The target is a DNA-directed RNA polymerase from a Thermoprotei archaeon, possibly a single domain of it: MIHIAERLTPDRVRPGDRYYKDTVTFEVVEVNKTADIRGMSIYIIAYRIIDHRGNRTFTSPVAHLFVTSGEDVKKHIMKVIDDYIKLRDQLLSAIR

The starting binder is an antibody Fv, with heavy and light variable domains: VH: EVQLVESGGGLVQPGGSLRLSCAASGFDFSFYDMVWVRQAPGKGLEWVAFINRFTGNTYYADTMKGRFTISRDNSKNTLYLQMNSLRAEDTAVYYCTRSHFFYHIFDVWGQGTLVTVSS VL: DIQMTQSPSSLSASVGDRVTITCSASSSVIFLYWYQQKPGKSPKPWIYRASNLESGVPSRFSGSGSGTDFTLTISSLQPEDFATYYCQHRLYYFITFGQGTKVEIK

Computed backbone of the complex, before any changes:
Amino acid sequence: MIHIAERLTPDRVRPGDRYYKDTVTFEVVEVNKTADIRGMSIYIIAYRIIDHRGNRTFTSPVAHLFVTSGEDVKKHIMKVIDDYIKLRDQLLSAIR
Amino acid sequence: EVQLVESGGGLVQPGGSLRLSCAASGFDFSFYDMVWVRQAPGKGLEWVAFINRFTGNTYYADTMKGRFTISRDNSKNTLYLQMNSLRAEDTAVYYCTRSHFFYHIFDVWGQGTLVTVSS
Amino acid sequence: DIQMTQSPSSLSASVGDRVTITCSASSSVIFLYWYQQKPGKSPKPWIYRASNLESGVPSRFSGSGSGTDFTLTISSLQPEDFATYYCQHRLYYFITFGQGTKVEIK
Repeated sequence: MIHIAERLTPDRVRPGDRYYKDTVTFEVVEVNKTADIRGMSIYIIAYRIIDHRGNRTFTSPVAHLFVTSGEDVKKHIMKVIDDYIKLRDQLLSAIR
Repeated sequence: EVQLVESGGGLVQPGGSLRLSCAASGFDFSFYDMVWVRQAPGKGLEWVAFINRFTGNTYYADTMKGRFTISRDNSKNTLYLQMNSLRAEDTAVYYCTRSHFFYHIFDVWGQGTLVTVSS
Repeated sequence: DIQMTQSPSSLSASVGDRVTITCSASSSVIFLYWYQQKPGKSPKPWIYRASNLESGVPSRFSGSGSGTDFTLTISSLQPEDFATYYCQHRLYYFITFGQGTKVEIK
């Protein structure tokens, strides 16, 4: 059996789109695209992290993710989420 | 403490080669895009090369393209710059720096390593 | 490619003076940064996304502007503000620095 994973290209990302892992939401705020430069466009994905932890919610400042037209944007989004979780868990461990 | 330390600079003749290293400590190196920036004596800052933290894709200023190669070894927390076909105008202090995760400002810089290209 | 031109190239001012440095881009830019560099030292991050001060930057500093024209202002110059200031455009891997503005204290 062959399983082919679907790729999310950045041209399909819209403001308001949400991606989830654990207690964390990556929320797309805005998407901008540059003019085609040497056969490549850069997508600028403005986002915020929303972390729902019990009865508390953390919301990050708006940040920016850069991807090129040929990349799988979902892999980039999930990497952002994973890195946030790692940083959060390191900080919580240090407080204890 | 968060730290970047460059090494490998020195005196080299035109047409020669050098390999610069940048040792990272005090932070998760694999988490950051990394950049080389240079500064000729008495001159301004000039971008040299960029490497993406996730894809490993590399990008170069036009004047360095084909001569310089940026690379990284995440297992050694080390960034590299291989410089070939060196010219007198490549004489500069070379800095490594990291791109802030959220804001993309270059937030941590090494002390720099001097490369002198002279006959 | 986008060119960043700073003005003035250098200036000399007295403690307490209001100092304004400009950065002009050859075409509209979205992300504009400022760095401070003291003689013999590495650059320091100073202002991100045109107007946001880095941690530890004194409140006498401010940044403003959009599009092609940006400013860095020091409301009351202090002796420790002697440095060269660089603006920097960034769009992912497209990275361009201005030529720098050297600020000297009389």

Binder residues carry the prefix H: or L: for their chain, and target residues have no prefix. Numbering runs sequentially along each chain rather than following an antibody scheme.

One side of the site consists of strands and loops, where the nonpolar Ile37, Met40, Ile42, Ile44 and Phe66 lie alongside Arg38 and His64. The light chain covers much of this surface. The other side is helical, running from Lys75 to Gln90 with a mix of charged and nonpolar side chains, and it faces the heavy chain.

All structures and effects here come from computational prediction, and none has been confirmed by experiment. Each trial makes a swap in the baseline, meaning the best design so far.

## Trial 1: H:F31K

Does the H:F31K variant bind the target less well than the baseline?

Result: Yes, it is predicted to bind far less well. H:Phe31, in CDR-H1, rests against Asp83 on the helical side. A lysine might seem a natural partner for that aspartate, but it cannot be placed with confidence. Losing a nonpolar side chain and adding positive charge near Lys86 are both plausible causes. The baseline stays as it is.

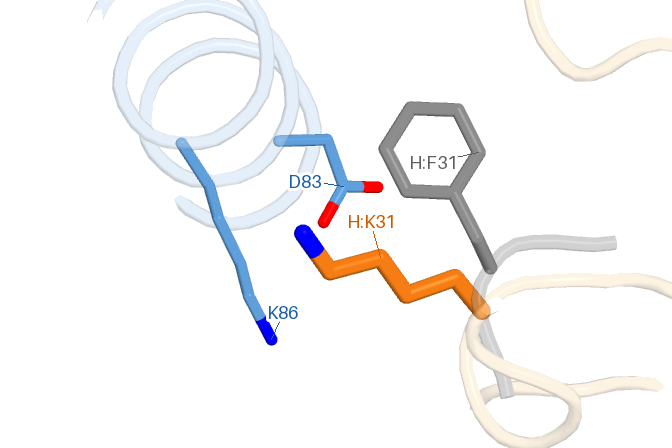
The H:F31K swap, with the old side chain in gray, the new one in orange, and target residues Asp83 and Lys86 in blue. Throughout, dashed lines are the polar contacts of just the one model drawn; the text follows the consensus of the predictions, so the two can differ.

## Trial 2: H:F54L

Would H:F54L help or hurt the interaction with the target?

Result: Neither, really, according to the prediction. H:Phe54, in CDR-H2, lies against Lys75, His76 and Lys79, and leucine reaches the same residues. This suggests that a nonpolar side chain can cover the spot without being aromatic. The swap is not kept.

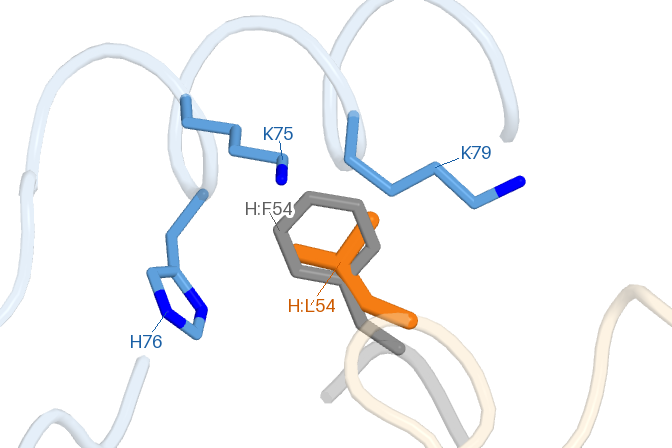
H:F54L beside Lys75, His76 and Lys79.

## Trial 3: L:F94L

Is there any binding benefit from L:F94L?

Result: Yes, a predicted benefit. L:Phe94, in CDR-L3, touches Ile37 and Ile42. Leucine keeps only the Ile42 contact, while its neighbor L:Tyr93 now also meets Ile42. The smaller side chain may let the loop settle more comfortably on this nonpolar patch. L:Leu94 joins the baseline.

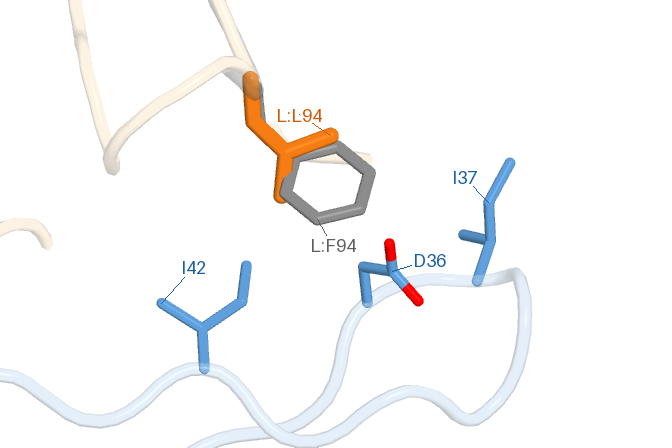
L:F94L with Asp36, Ile37 and Ile42.

## Trial 4: L:Y92Q

Does L:Y92Q sacrifice binding strength?

Result: Yes, a great deal of predicted strength is lost. L:Tyr92, in CDR-L3, sits against Ile42, Phe66 and Thr68, whereas glutamine has no reliable modelled position. Glutamine can form hydrogen bonds, as tyrosine can, but it lacks the broad ring that probably suits this largely nonpolar surface. Tyrosine stays.

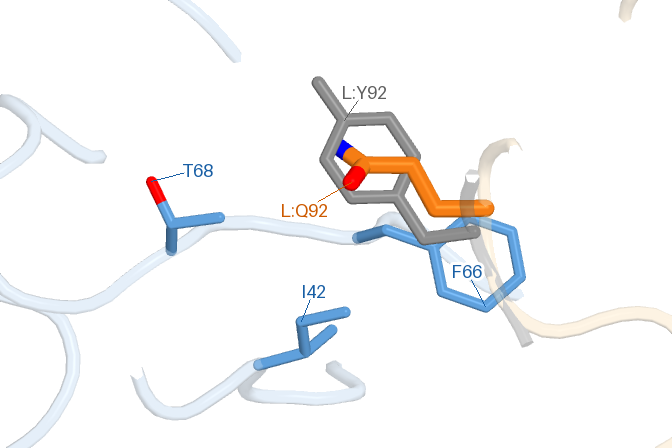
L:Y92Q next to Ile42, Phe66 and Thr68.

## Trial 5: L:L94I

Does L:L94I disrupt the binder's association with the target?

Result: No, the modelled association is essentially unaffected. Isoleucine touches Ile42 from CDR-L3 just as leucine does, although elsewhere H:Arg53 stops resting on Lys79. The two isomers differ in where they branch, which seems to matter little here. The baseline keeps leucine.

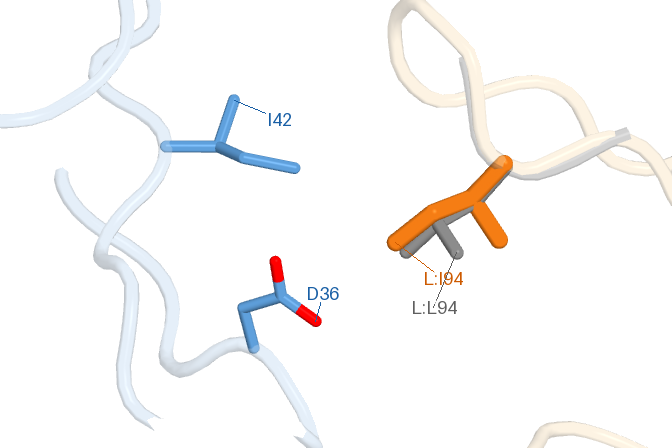
L:L94I near Asp36 and Ile42.

## Trial 6: L:Y92L

Does L:Y92L bring about stronger binding than that of the baseline?

Result: No, predicted binding weakens sharply. Where L:Tyr92 covers Ile42, Phe66 and Thr68, the placement of leucine is uncertain. Taken with the glutamine trial, this suggests that nonpolar character alone is insufficient and that tyrosine's size or flat shape matters. The swap is dropped.

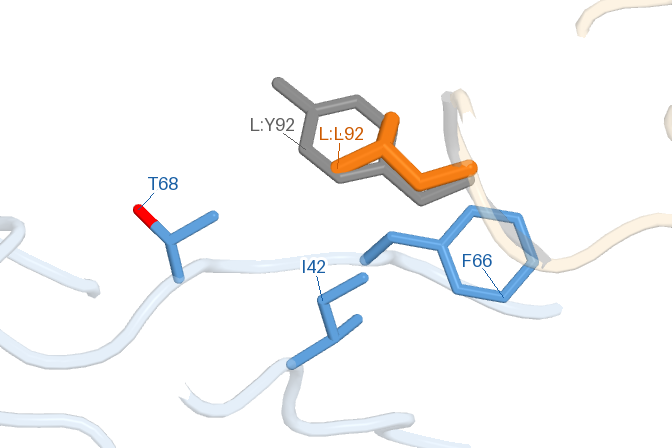
L:Y92L with Ile42, Phe66 and Thr68.

## Trial 7: H:D28W

Does the H:D28W variant bind less well than the baseline?

Result: No, it is predicted to bind about as well. H:Asp28, in CDR-H1, forms a salt bridge with Lys86. Tryptophan instead lies across Lys86, Leu87 and Gln90. Meanwhile H:Phe102 gains a contact with Pro61, and H:Phe31 loses its contact with Lys86. The added packing may roughly offset the lost charge pair. Aspartate remains in the baseline.

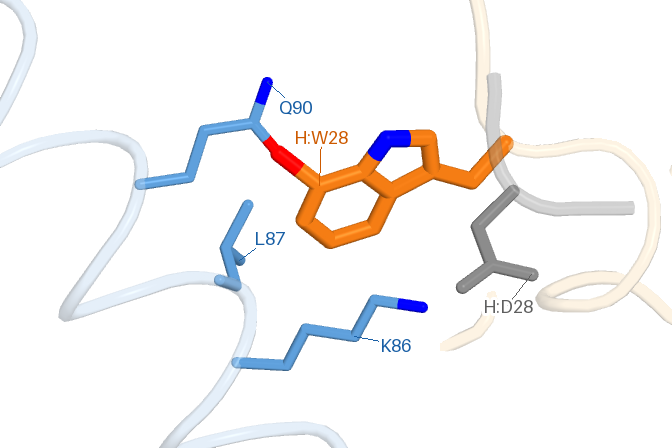
H:D28W alongside Lys86, Leu87 and Gln90.

## Trial 8: L:F31S

Would L:F31S help or hurt the interaction?

Result: It would hurt badly, by the prediction. L:Phe31, in CDR-L1, nestles against Ile44, His64 and Phe66 on the strands. No dependable placement emerges for serine. Being small and polar, it probably cannot cover the surface that the ring does. Phenylalanine is retained.

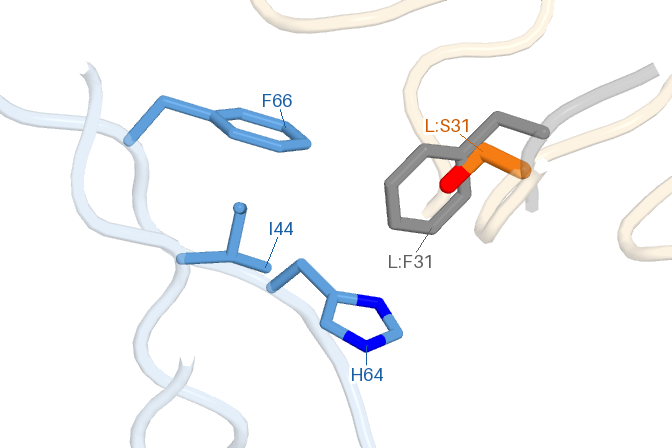
L:F31S facing Ile44, His64 and Phe66.

## Trial 9: L:Y93E

Does any binding benefit come from L:Y93E?

Result: None. It is a large predicted liability. L:Tyr93, in CDR-L3, touches Ile42 in this baseline. Glutamate could in principle pair with nearby Arg38, but the model leaves its position unresolved. A negative charge may be poorly accommodated beside the nonpolar Ile42 and the acidic Asp36. The baseline is unchanged.

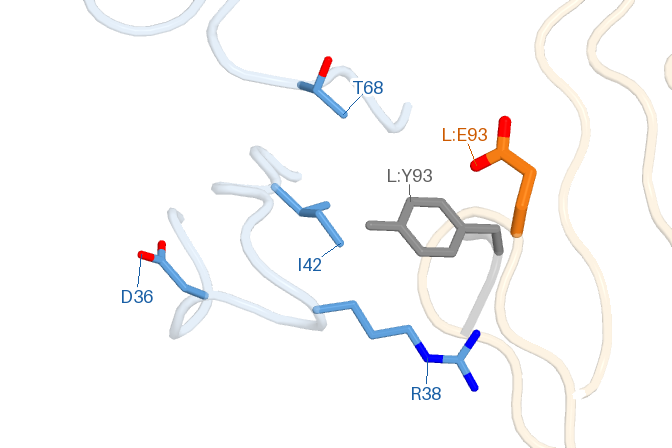
L:Y93E among Asp36, Arg38, Ile42 and Thr68.

## Trial 10: H:F31I

Does H:F31I sacrifice binding strength?

Result: No, predicted strength improves greatly. H:Phe31 contacts Asp83 and Lys86 at this stage, and isoleucine keeps both while adding Leu87. Nearby, H:Phe101 gains contact with Tyr84. H:Arg53 no longer sits against the like-charged Lys79, and H:Asp28 loses its salt bridge with Lys86.

A compact, branched, nonpolar side chain appears to fit the helix better than the ring, and relief of charge repulsion may contribute. H:Ile31 is carried forward with L:Leu94.

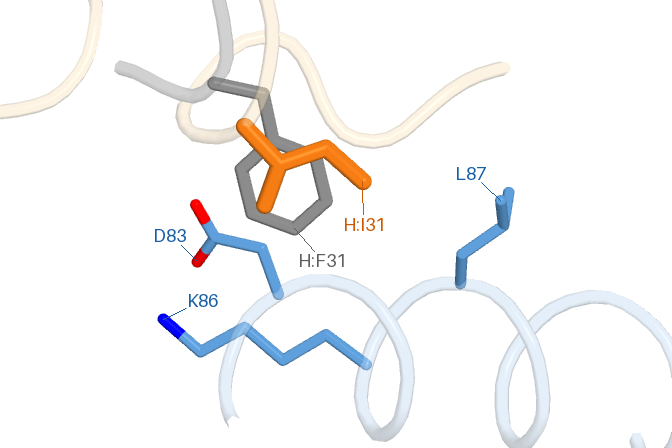
H:F31I beside Asp83, Lys86 and Leu87.

## Trial 11: H:I105Y

Does H:I105Y disrupt association with the target?

Result: No, the computed association is about the same. Neither isoleucine nor tyrosine makes a lasting target contact from this CDR-H3 position, which may explain the tolerance. Elsewhere, the H:Gly26 backbone gains a hydrogen bond to Gln90 and L:Tyr93 picks up contact with Ile42, without a clear net benefit. Isoleucine stays.

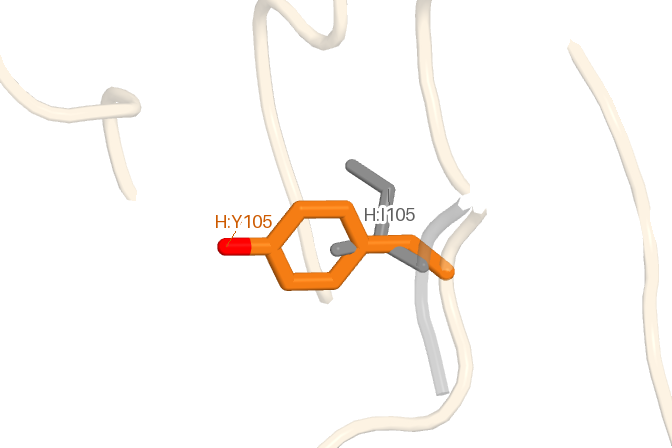
H:I105Y, with no target residue near enough to be drawn.

## Trial 12: L:L91A

Does L:L91A give stronger binding than the baseline?

Result: No, binding is predicted to weaken. L:Leu91, in CDR-L3, fits against Thr34, Ile42, Ile44 and Phe66. Alanine only grazes Thr34, Ile42 and Phe66, and no longer reaches Ile44. Its methyl group is still nonpolar but seems too short to fill the space. Leucine is kept.

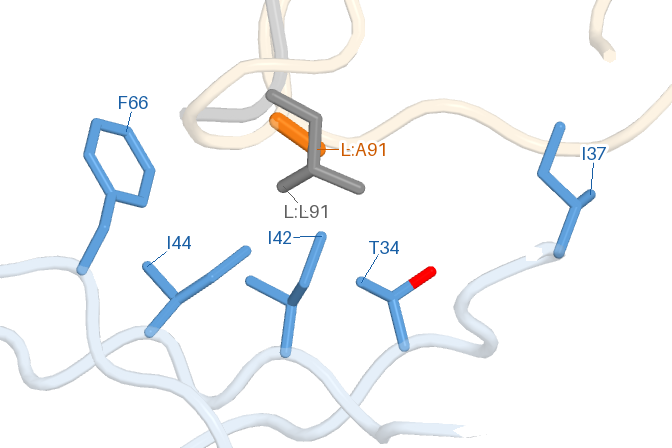
L:L91A amid Thr34, Ile37, Ile42, Ile44 and Phe66.

## Trial 13: H:F102E

Does the H:F102E variant bind the target less well?

Result: Yes, much less well in the model. H:Phe102, in CDR-H3, contacts Tyr47, Ser60 and Ala63, of which glutamate retains only Ala63. The losses spread: H:Ile31 parts from Lys86, H:Phe101 from Tyr84, and H:Tyr103 from Pro61. Putting a charge in place of the ring probably unsettles the loop and its neighbors. The swap is discarded.

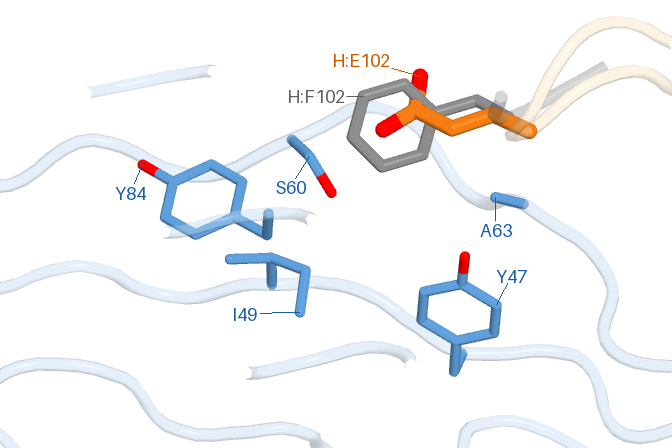
H:F102E with Tyr47, Ile49, Ser60, Ala63 and Tyr84.

## Trial 14: H:F101G

Would H:F101G help or hurt at the interface?

Result: It is predicted to hurt severely. H:Phe101, also in CDR-H3, presses against Asp83, Tyr84 and Leu87. Glycine holds no consistent contact with the target, and the contacts of H:Ile31 with Lys86 and H:Tyr103 with Pro61 disappear too. Removing the side chain likely leaves a gap and may make the loop more flexible. Phenylalanine stays.

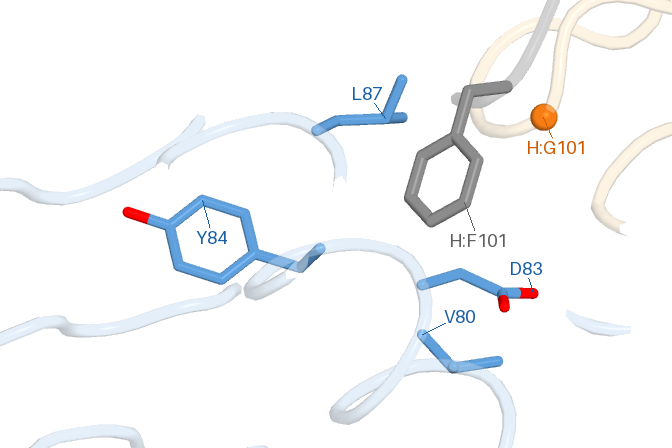
H:F101G near Val80, Asp83, Tyr84 and Leu87.

## Trial 15: L:F31R

Is any binding benefit expected from L:F31R?

Result: None. The prediction makes it a major liability. Arginine forms a hydrogen bond with His64 but gives up the ring's packing against Ile44, His64 and Phe66. H:His104 and L:Leu91 also lose Phe66, and L:Tyr92 loses Ile42. New contacts from H:Phe102 to Pro61 and Tyr84 do not compensate.

Together with the serine trial, this suggests that L:Phe31 supports a nonpolar cluster around Phe66. It remains in the baseline.

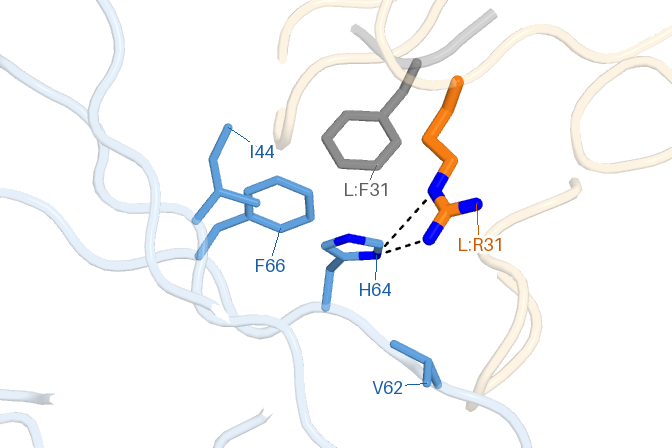
L:F31R beside Ile44, Val62, His64 and Phe66.

## Trial 16: L:Y93F

Does L:Y93F cost binding strength?

Result: No, predicted strength improves. In the current baseline, L:Tyr93 has no persistent contact with the target. Phenylalanine, the same ring without the hydroxyl, settles against Arg38 and Met40. The backbone of framework residue H:Tyr60 also gains a hydrogen bond to Arg38, and L:Leu91 reaches Ile37. A less polar ring may lie more easily along methionine and the hydrocarbon part of arginine. The swap is kept.

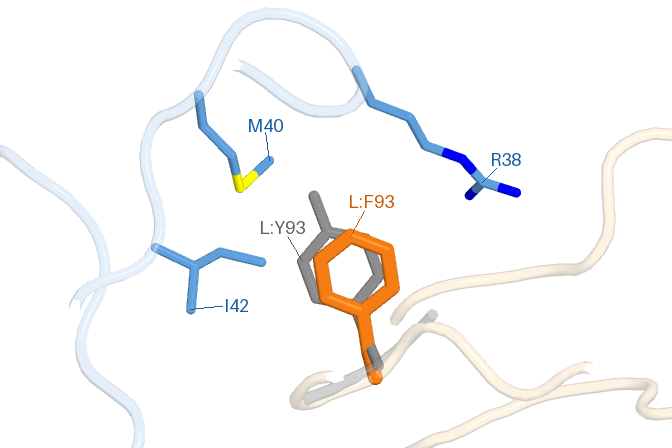
L:Y93F with Arg38, Met40 and Ile42.

## The final design

The best design combines L:F94L, H:F31I and L:Y93F. It is predicted to bind far better than the starting antibody, and its interface is modelled with confidence.

Its sequence is: VH: EVQLVESGGGLVQPGGSLRLSCAASGFDFSIYDMVWVRQAPGKGLEWVAFINRFTGNTYYADTMKGRFTISRDNSKNTLYLQMNSLRAEDTAVYYCTRSHFFYHIFDVWGQGTLVTVSS VL: DIQMTQSPSSLSASVGDRVTITCSASSSVIFLYWYQQKPGKSPKPWIYRASNLESGVPSRFSGSGSGTDFTLTISSLQPEDFATYYCQHRLYFLITFGQGTKVEIK

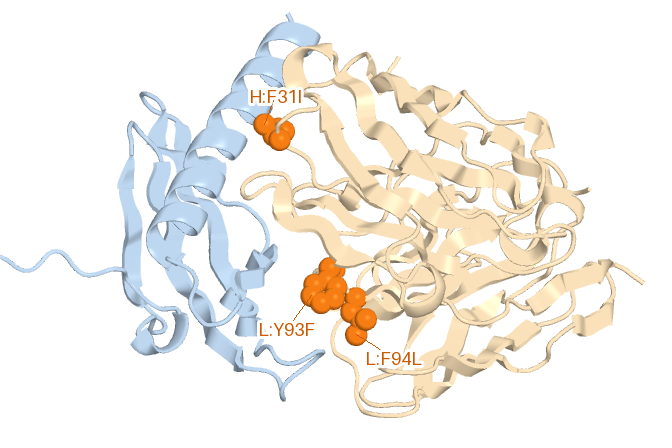
The whole final complex, with the target in pale blue, the binder in pale orange, and the side chains that differ from the start as orange spheres.

## What this target wants from a binder

On the strands around Ile42, Ile44 and Phe66, the predictions favor substantial nonpolar coverage: rings at L:Phe31 and L:Tyr92, and a side chain with the reach of L:Leu91. Toward the adjoining loop, they prefer L:Phe93 to tyrosine, and leucine or isoleucine to phenylalanine at L:94.

Against the helix, they favor the branched, nonpolar H:Ile31 and the bulk of H:Phe101, with the ring of H:Phe102 beside Ser60 and Ala63. Polar contacts accompany this packing in the final model. H:Arg53 pairs with Asp83, H:Asp62 and L:Asp1 pair with Arg38, and H:His104 and L:Arg49 form hydrogen bonds to the backbones of His64 and Val62, respectively. No swap tests those binder residues directly.

There appears to be room for variation at H:28, H:54 and H:105, although each is probed with only one alternative. The predictions argue against lysine at H:31, serine or arginine at L:31, glutamine or leucine at L:92, and glutamate at L:93 or H:102, as well as against shrinking L:Leu91 or H:Phe101 to a minimal side chain. At these packing positions, they favor a well-fitted, largely nonpolar side chain, even where a nearby target charge seems to invite a salt bridge.